Nanobody design against molybdenum cofactor biosynthesis protein D2

The target is molybdenum cofactor biosynthesis protein D2 / thiamineS from Microbacteriaceae, possibly a single domain of it.

Target sequence: MAETFASGSAGPGASVALGTVTVRYFAAAIEAAGREEEQLAGCATVGELRDALVERYGPAMARVVANGSFLVDGVVSRDPATPLAGTVDVLPPFAGG

Starting nanobody, numbered sequentially along the chain: QVQLVETGGGLVQAGGSLRLSCVASGGTFSEYQMGWFRQAPGKERDFVAGIIVSSGLSYYQDSVKGRFTISRDNAKNTVYLQMNSLKPEDTAVYYCKARDSDDTTDDDDYAVWGRGTLVTVSS

A model of the two together, with the target as the first chain:
Amino acid sequence: MAETFASGSAGPGASVALGTVTVRYFAAAIEAAGREEEQLAGCATVGELRDALVERYGPAMARVVANGSFLVDGVVSRDPATPLAGTVDVLPPFAGG
Amino acid sequence: QVQLVETGGGLVQAGGSLRLSCVASGGTFSEYQMGWFRQAPGKERDFVAGIIVSSGLSYYQDSVKGRFTISRDNAKNTVYLQMNSLKPEDTAVYYCKARDSDDTTDDDDYAVWGRGTLVTVSS
Repeated sequence: MAETFASGSAGPGASVALGTVTVRYFAAAIEAAGREEEQLAGCATVGELRDALVERYGPAMARVVANGSFLVDGVVSRDPATPLAGTVDVLPPFAGG
Repeated sequence: QVQLVETGGGLVQAGGSLRLSCVASGGTFSEYQMGWFRQAPGKERDFVAGIIVSSGLSYYQDSVKGRFTISRDNAKNTVYLQMNSLKPEDTAVYYCKARDSDDTTDDDDYAVWGRGTLVTVSS
């Protein structure tokens, strides 16, 4: 398990990602996560991050992200296939209206 | 419940600028997530920009990022949309929306909308 899975990463991901993104939480998302910010590894897309957050923090987070927004470097993402980069912000529901 | 009044719309030539204002009254300003949506003739209402009032975090639809800036003035309970480098495609009625930032429902019955302000960008 130690080393073989790292070889799947290509390009600059090794230096930038080291497998991590900064995740910041706002409003109801802070309450669901119990923190304002953290580093998370192992997620490549918004959809993977959403699923990981629900697994990590449970039903309160599920309610936030069901209709909430993810910002990838300040840009609203509606597509779960969106690649993660840099900082991701987790916001409660707003933009869908 | 909060009430929202938009001002600042008008006619402007392409390449020009306008500043929209949305004054919120009747609630606690810092508790809201606020923003702007727009509806062009024959189109659905689309998100433009949002701000979490307490933190000042602002965010944008990709098509306006770099041209539009949302901001707030807590002393005036007001959110602004500075619109620069306007294009004819930006022609729409612009609506202000507010929603309690701690509300996790997707029920728009808990959102408040202004009446809208018309922006017309001539080519």

Nothing here was measured: every structure and every effect on binding is a computed prediction.

1. Changing nanobody Gly50 to Ala and Asp106 to Gln leaves predicted binding about the same. In CDR2, the added methyl group turns a marginal contact with target Phe94 into a firmer one. In CDR3, Gln106 still lies against target Asn67 but lacks the hydrogen bond that the aspartate made. A small gain may offset a small loss, and the starting design remains the current lead.

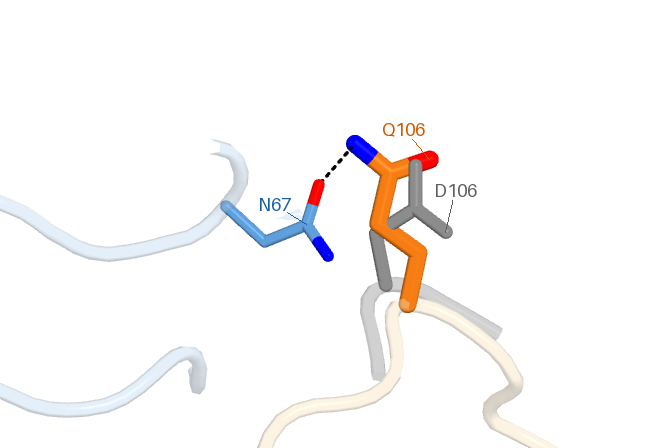
Asp106 to Gln beside target Asn67, with the old side chain in gray, the new one in orange and the target in blue. Throughout, dashed lines are the polar contacts of just the one model drawn; only those that persist from model to model count as bonds in the text.

2. The mutant with Leu57 to His and Tyr59 to Ile is predicted to bind far more weakly. In the current lead these CDR2 residues cover a largely hydrophobic patch, Leu57 against target Phe26, Leu71, Asp89 and Leu91, and Tyr59 against target Leu71, Val76 and Leu91. The mutant cannot be placed reliably. A more polar residue at 57 and a shorter one at 59 could each cover the patch less well.

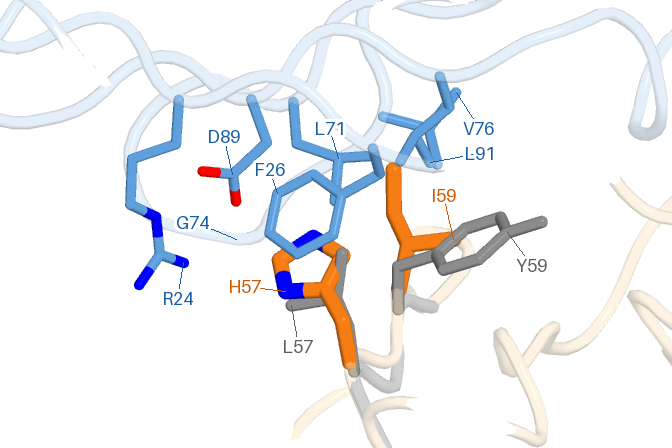
Leu57 to His and Tyr59 to Ile, laid onto the earlier pose, near target Phe26, Leu71, Val76 and Leu91.

3. Leu57 to Ala with Ser101 to Met is strongly disfavored by the calculation. No dependable binding arrangement emerges. Alanine is probably too short to fill the space leucine occupies between target Phe26 and Leu91. Ser101 in CDR3 only grazes target Ala27, Ala28 and Pro92, but a long methionine might crowd them, so either edit could be responsible.

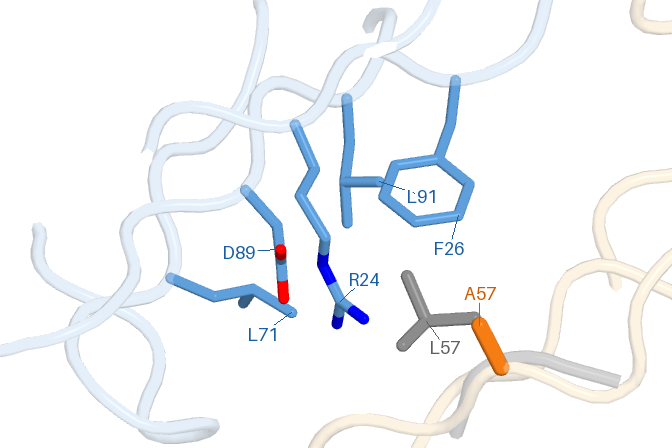
Leu57 to Ala, laid onto the earlier pose, facing target Phe26, Leu71, Asp89 and Leu91.

4. Together, Tyr59 to Arg and Thr104 to Leu are predicted to diminish binding sharply. The position of the mutant on the target is uncertain. Arginine would bring a charge to target Leu71, Val76 and Leu91, which offer it no partner. Leucine also adds bulk where Thr104 in CDR3 meets the target helix at Arg63 and Val64.

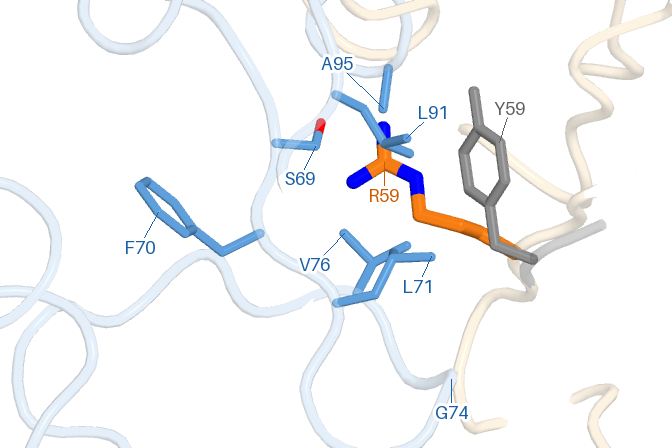
Tyr59 to Arg, laid onto the earlier pose, near target Leu71, Val76 and Leu91.

5. Asp102 to Ser with Thr104 to Gly is predicted to bind more weakly. Serine removes a negative charge close to target Glu31, but also gives up the hydrogen bond to the backbone of target Ala28. Gly104 merely brushes target Arg63 and Val64, where threonine sat firmly. The lost contacts seem to outweigh any relief from repulsion.

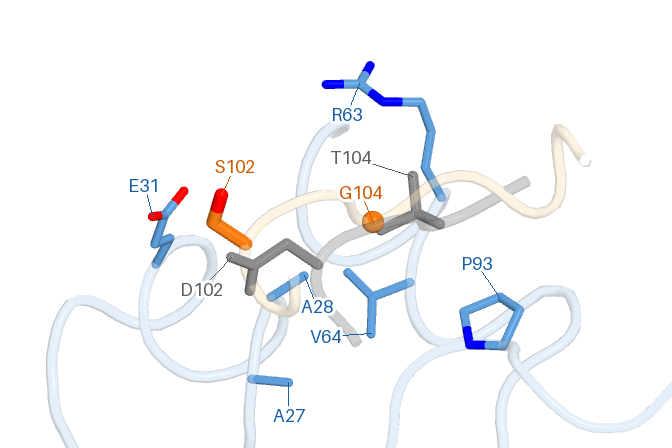
Asp102 to Ser and Thr104 to Gly, with target Ala28, Glu31, Arg63 and Val64.

6. The calculation favors Ser55 to Ala combined with Asp102 to Tyr. Ala55 in CDR2 keeps the contact with target Phe26 and offers that ring a less polar surface. Tyr102 gives up the hydrogen bond to target Ala28 and rests against target Ala27 and Glu31. Unlike serine, it removes the like charge while supplying a broad contact surface, which may explain the gain, although Ala55 could share the credit. This mutant becomes the current lead.

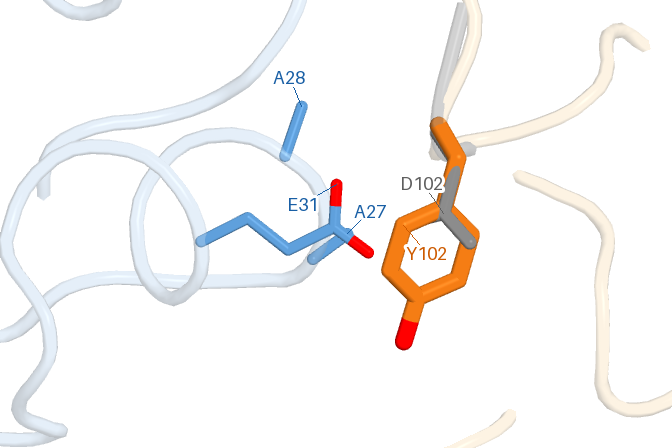
Asp102 to Tyr beside target Ala27, Ala28 and Glu31.

7. Asp103 to Asn and Asp106 to His are predicted to boost binding. Residue 103 stays at the fringe of target Pro93. Asp106 has only a faint contact with target Asn67 in the current lead, whereas His106 hydrogen-bonds to it, and nanobody Asp107 gains contact with target Phe94. Removing two negative charges may also help this acidic loop settle. The edits are not tested separately, and both are carried forward in the current lead.

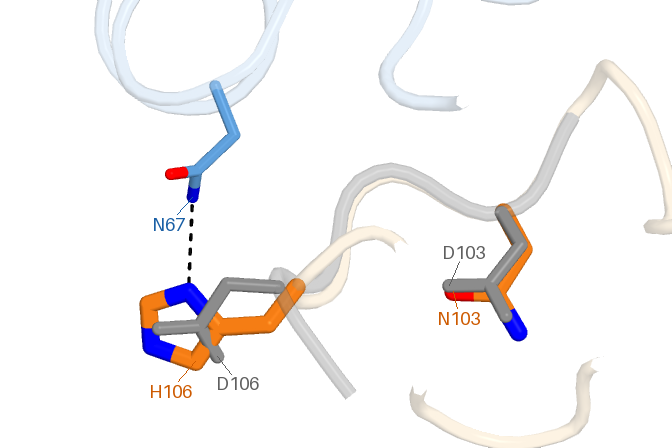
Asp106 to His and Asp103 to Asn, shown with target Asn67.

8. With Ile52 to Phe and Tyr102 to Asn, the nanobody is predicted to bind much more weakly. The model finds no trustworthy placement for it. Ile52 in CDR2 fits against target Phe26 and Leu91, where a rigid ring may be too large. Asparagine also takes away the aromatic surface that meets target Ala27 and Glu31.

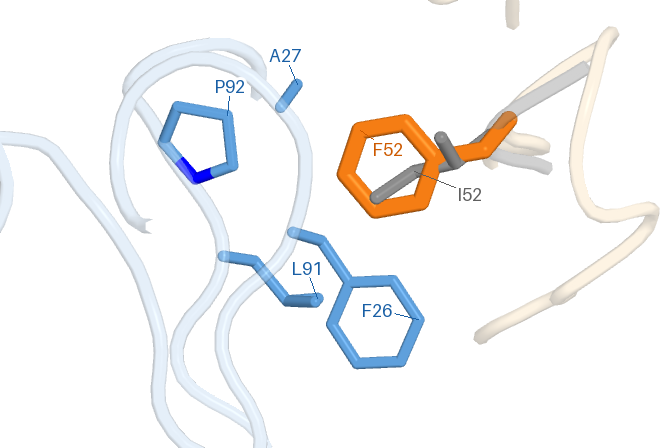
Ile52 to Phe near target Phe26, Ala27, Leu91 and Pro92.

9. Arg99 to Ala plus Ser101 to Ala is disfavored by the calculation. Ala99 still touches target Phe94 but loses arginine's hydrogen bond to the backbone of target Pro93. Ala101 keeps its hydrogen bond with target Ala28, which runs between backbones and needs no hydroxyl. Further along CDR3, Tyr102 leaves target Glu31, Asp107 leaves target Phe94, and Thr104 trades target Arg63 for Pro93. The original pair may help hold the whole loop in position.

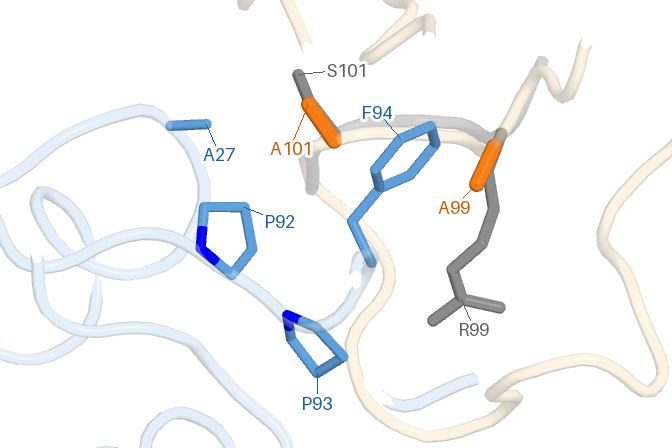
Arg99 to Ala and Ser101 to Ala, with target Ala27, Pro92, Pro93 and Phe94.

10. A large drop in predicted binding follows Ser101 to Phe and Tyr102 to Asp. The mutant has no well-defined place on the target. Aspartate would restore the negative charge near target Glu31, but the starting design docks with that residue present. This casts suspicion on Phe101, whose ring may not fit where the nanobody backbone bonds to target Ala28.

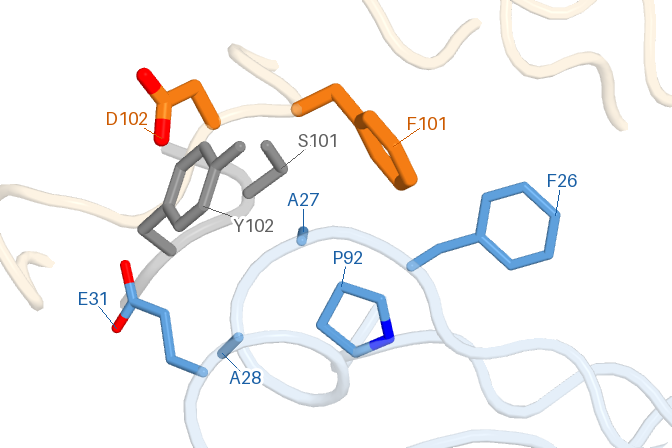
Ser101 to Phe and Tyr102 to Asp near target Phe26, Ala28, Glu31 and Pro92.

11. Gly35 to Asp with Leu57 to Glu is heavily disfavored by the calculation. The model cannot settle on a complex, and both edits put acids in unpromising places. Gly35 in CDR1 lies just within reach of the ring of target Phe94. Glu57 would face hydrophobic target Phe26 and Leu91, along with the like charge of target Asp89.

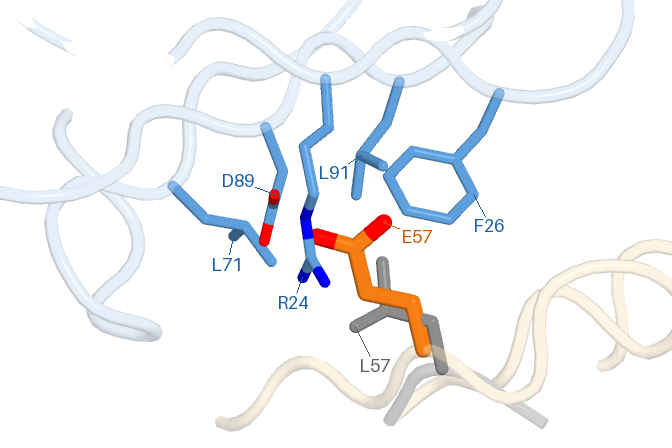
Leu57 to Glu, laid onto the earlier pose, near target Phe26, Asp89 and Leu91.

12. Leu57 to Thr and Thr104 to Asp are predicted to diminish binding greatly. Asp104 keeps the contacts with target Arg63 and Val64 and adds a salt bridge to Arg63. Thr57, however, reaches only target Phe26, losing target Asp89 and Leu91. The shrunken CDR2 contact is the likelier cause, and whatever the salt bridge contributes does not rescue the mutant.

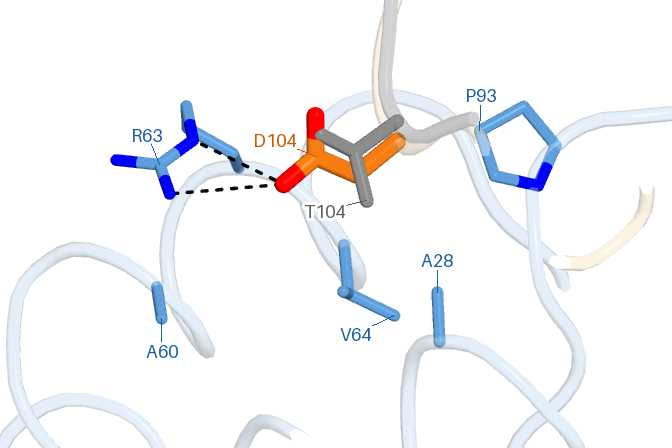
Thr104 to Asp beside target Arg63 and Val64.

13. The mutant carrying Tyr102 to Asn and Tyr110 to Ala is predicted to bind more weakly. Asn102 hydrogen-bonds to the backbone of target Ala28 in place of the ring's contacts with target Ala27 and Glu31, apparently a poor exchange. Residue 110 has no stable target contact in either form, though it could support CDR3. The milder loss than in mutant 8, which shares Asn102, suggests that Phe52 does harm of its own there.

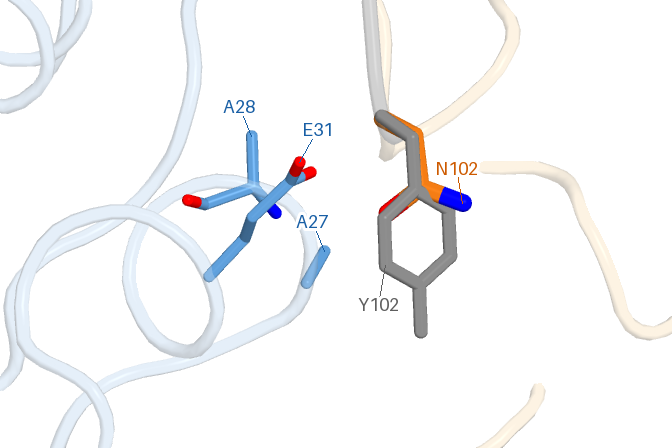
Tyr102 to Asn with target Ala27, Ala28 and Glu31.

14. The calculation strongly disfavors Leu57 to Val paired with Asp107 to Asn. Valine, like threonine, retains only target Phe26, so hydrophobicity without reach appears insufficient. In the current lead, Asp107 lies against target Pro93, Phe94 and Gly96 and hydrogen-bonds to the Gly96 backbone. Asn107 maintains none of these contacts despite its similar shape, hinting that the carboxylate matters.

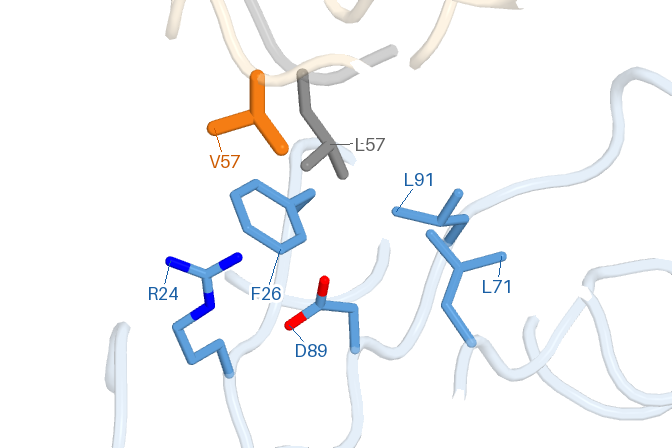
Leu57 to Val facing target Phe26, Leu71, Asp89 and Leu91.

15. Predicted binding falls steeply with Thr104 to Ile and Asp107 to Tyr. Ile104 extends its contacts beyond target Arg63 and Val64 to Ala28 and Pro93. Tyr107, in contrast, has no lasting contact with the target. As in mutant 14, losing aspartate's hold on the target's C-terminal tail is a plausible cause.

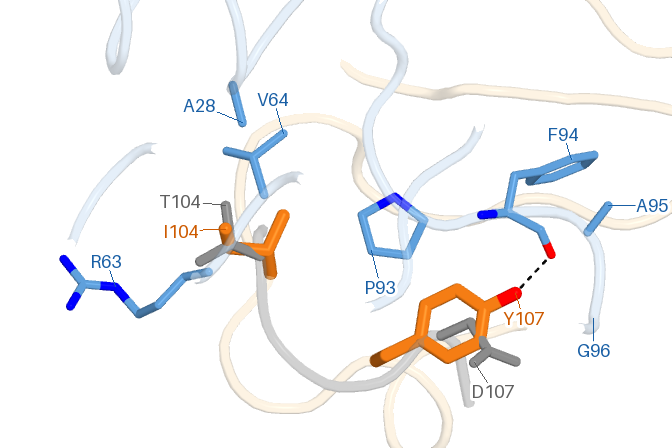
Thr104 to Ile and Asp107 to Tyr, with target Arg63, Val64, Pro93, Phe94 and Gly96.

16. Leu57 to Tyr with Thr105 to Glu is predicted to diminish binding. Tyr57 keeps leucine's partners, adds target Leu71 and hydrogen-bonds to target Asp89, while Glu105 only skims target Asn67 and Pro93. Elsewhere, nanobody Tyr59 loses target Val76 and Asp107 loses target Phe94. The larger ring or the added charge may displace these residues enough to outweigh the local gain.

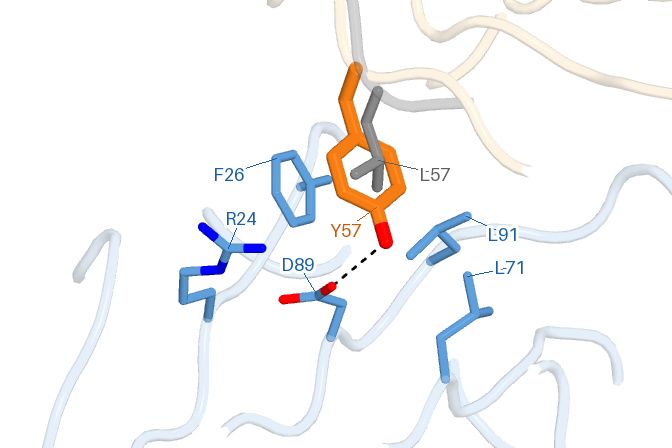
Leu57 to Tyr among target Phe26, Leu71, Asp89 and Leu91.

17. Leu57 to Ile and Thr105 to Gly give a mutant predicted to bind more weakly. Ile57 touches target Phe26, Leu71 and Asp89 but misses Leu91, and Gly105 loses a slight contact with target Pro93. Nanobody Gln33 gains a hydrogen bond to the Pro93 backbone and Thr104 also meets that proline, but Asp107 again leaves target Phe94. Either the altered branching at 57 or a looser CDR3 could account for the loss.

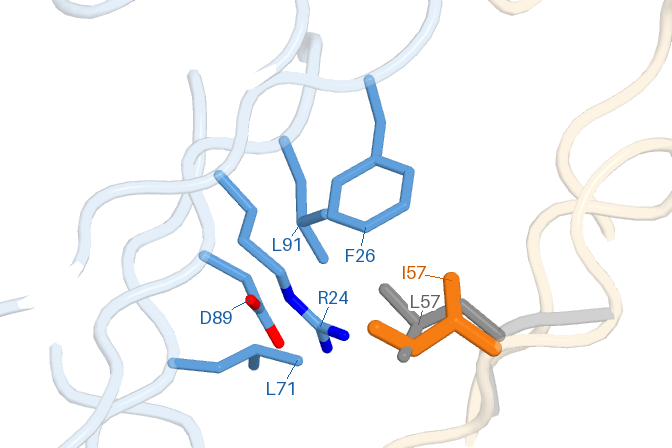
Leu57 to Ile beside target Phe26, Leu71, Asp89 and Leu91.

18. Tyr59 to Phe together with Thr104 to Ala is disfavored by the calculation. Phe59 keeps target Leu71, Val76 and Leu91 and adds Phe94, Ala104 still meets target Arg63 and Val64, and nanobody Gln33 gains a hydrogen bond to the backbone of target Pro93. The contacts do not explain this result.

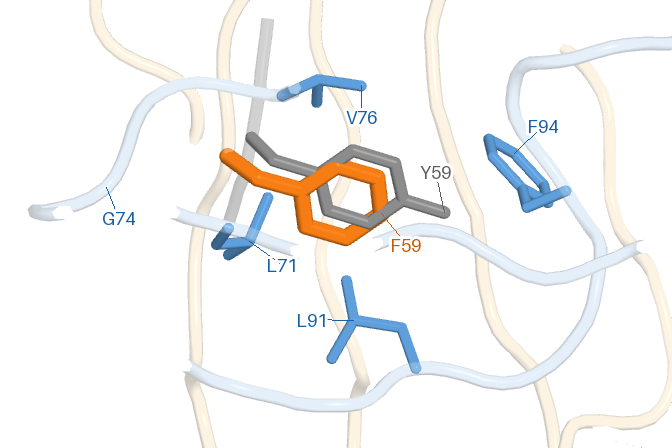
Tyr59 to Phe with target Leu71, Val76, Leu91 and Phe94.

The best design overall is mutant 7, which carries Ser55 to Ala, Asp102 to Tyr, Asp103 to Asn and Asp106 to His. It is predicted to bind far more tightly than the starting nanobody, and its modelled interface is moderately confident.

Final sequence: QVQLVETGGGLVQAGGSLRLSCVASGGTFSEYQMGWFRQAPGKERDFVAGIIVSAGLSYYQDSVKGRFTISRDNAKNTVYLQMNSLKPEDTAVYYCKARDSYNTTHDDDYAVWGRGTLVTVSS

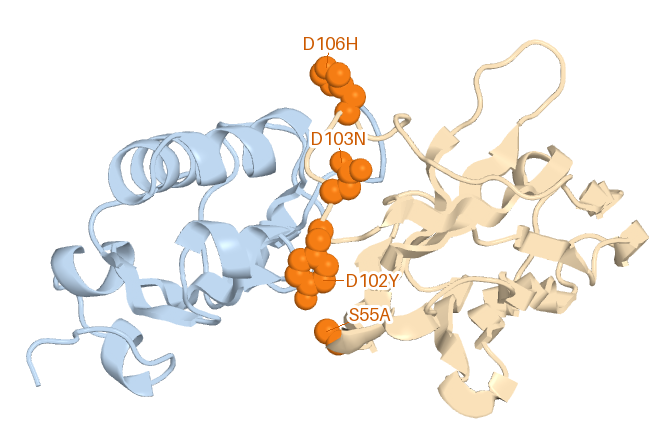
The final complex, with the target in pale blue, the nanobody in pale orange and the side chains that differ from the start as orange spheres.

The predictions favor a nanobody that covers the target's hydrophobic strands and holds its C-terminal tail. Because all edits come in pairs, preferences at single positions are inferences. Against target Phe26, Leu71, Val76 and Leu91, they favor nanobody Ile52, Leu57 and Tyr59, with a small Ala55 alongside. Leucine seems to have the reach and shape needed at 57, since every mutant replacing it is disfavored, and less severely with isoleucine or tyrosine than with short or charged residues or histidine.

Target Phe94 is the center of the modelled tail contact, surrounded by nanobody Gln33, Phe37, Phe47, Lys97, Arg99 and Asp107. The last three also hydrogen-bond to the tail's backbone, and the predictions support keeping the long arginine at 99 and the carboxylate at 107. Elsewhere in CDR3 they favor a small residue at 101 beside target Ala28, tyrosine at 102 against target Ala27 and Glu31, and threonine at 104 against target Arg63 and Val64. A neutral asparagine at 103 is favored together with a histidine at 106 that hydrogen-bonds to target Asn67.

The calculations argue against charges on the hydrophobic patch, an acid near target Glu31, and extra bulk at nanobody positions 52 and 101. They also give no support to trading established contacts for a new hydrogen bond or salt bridge.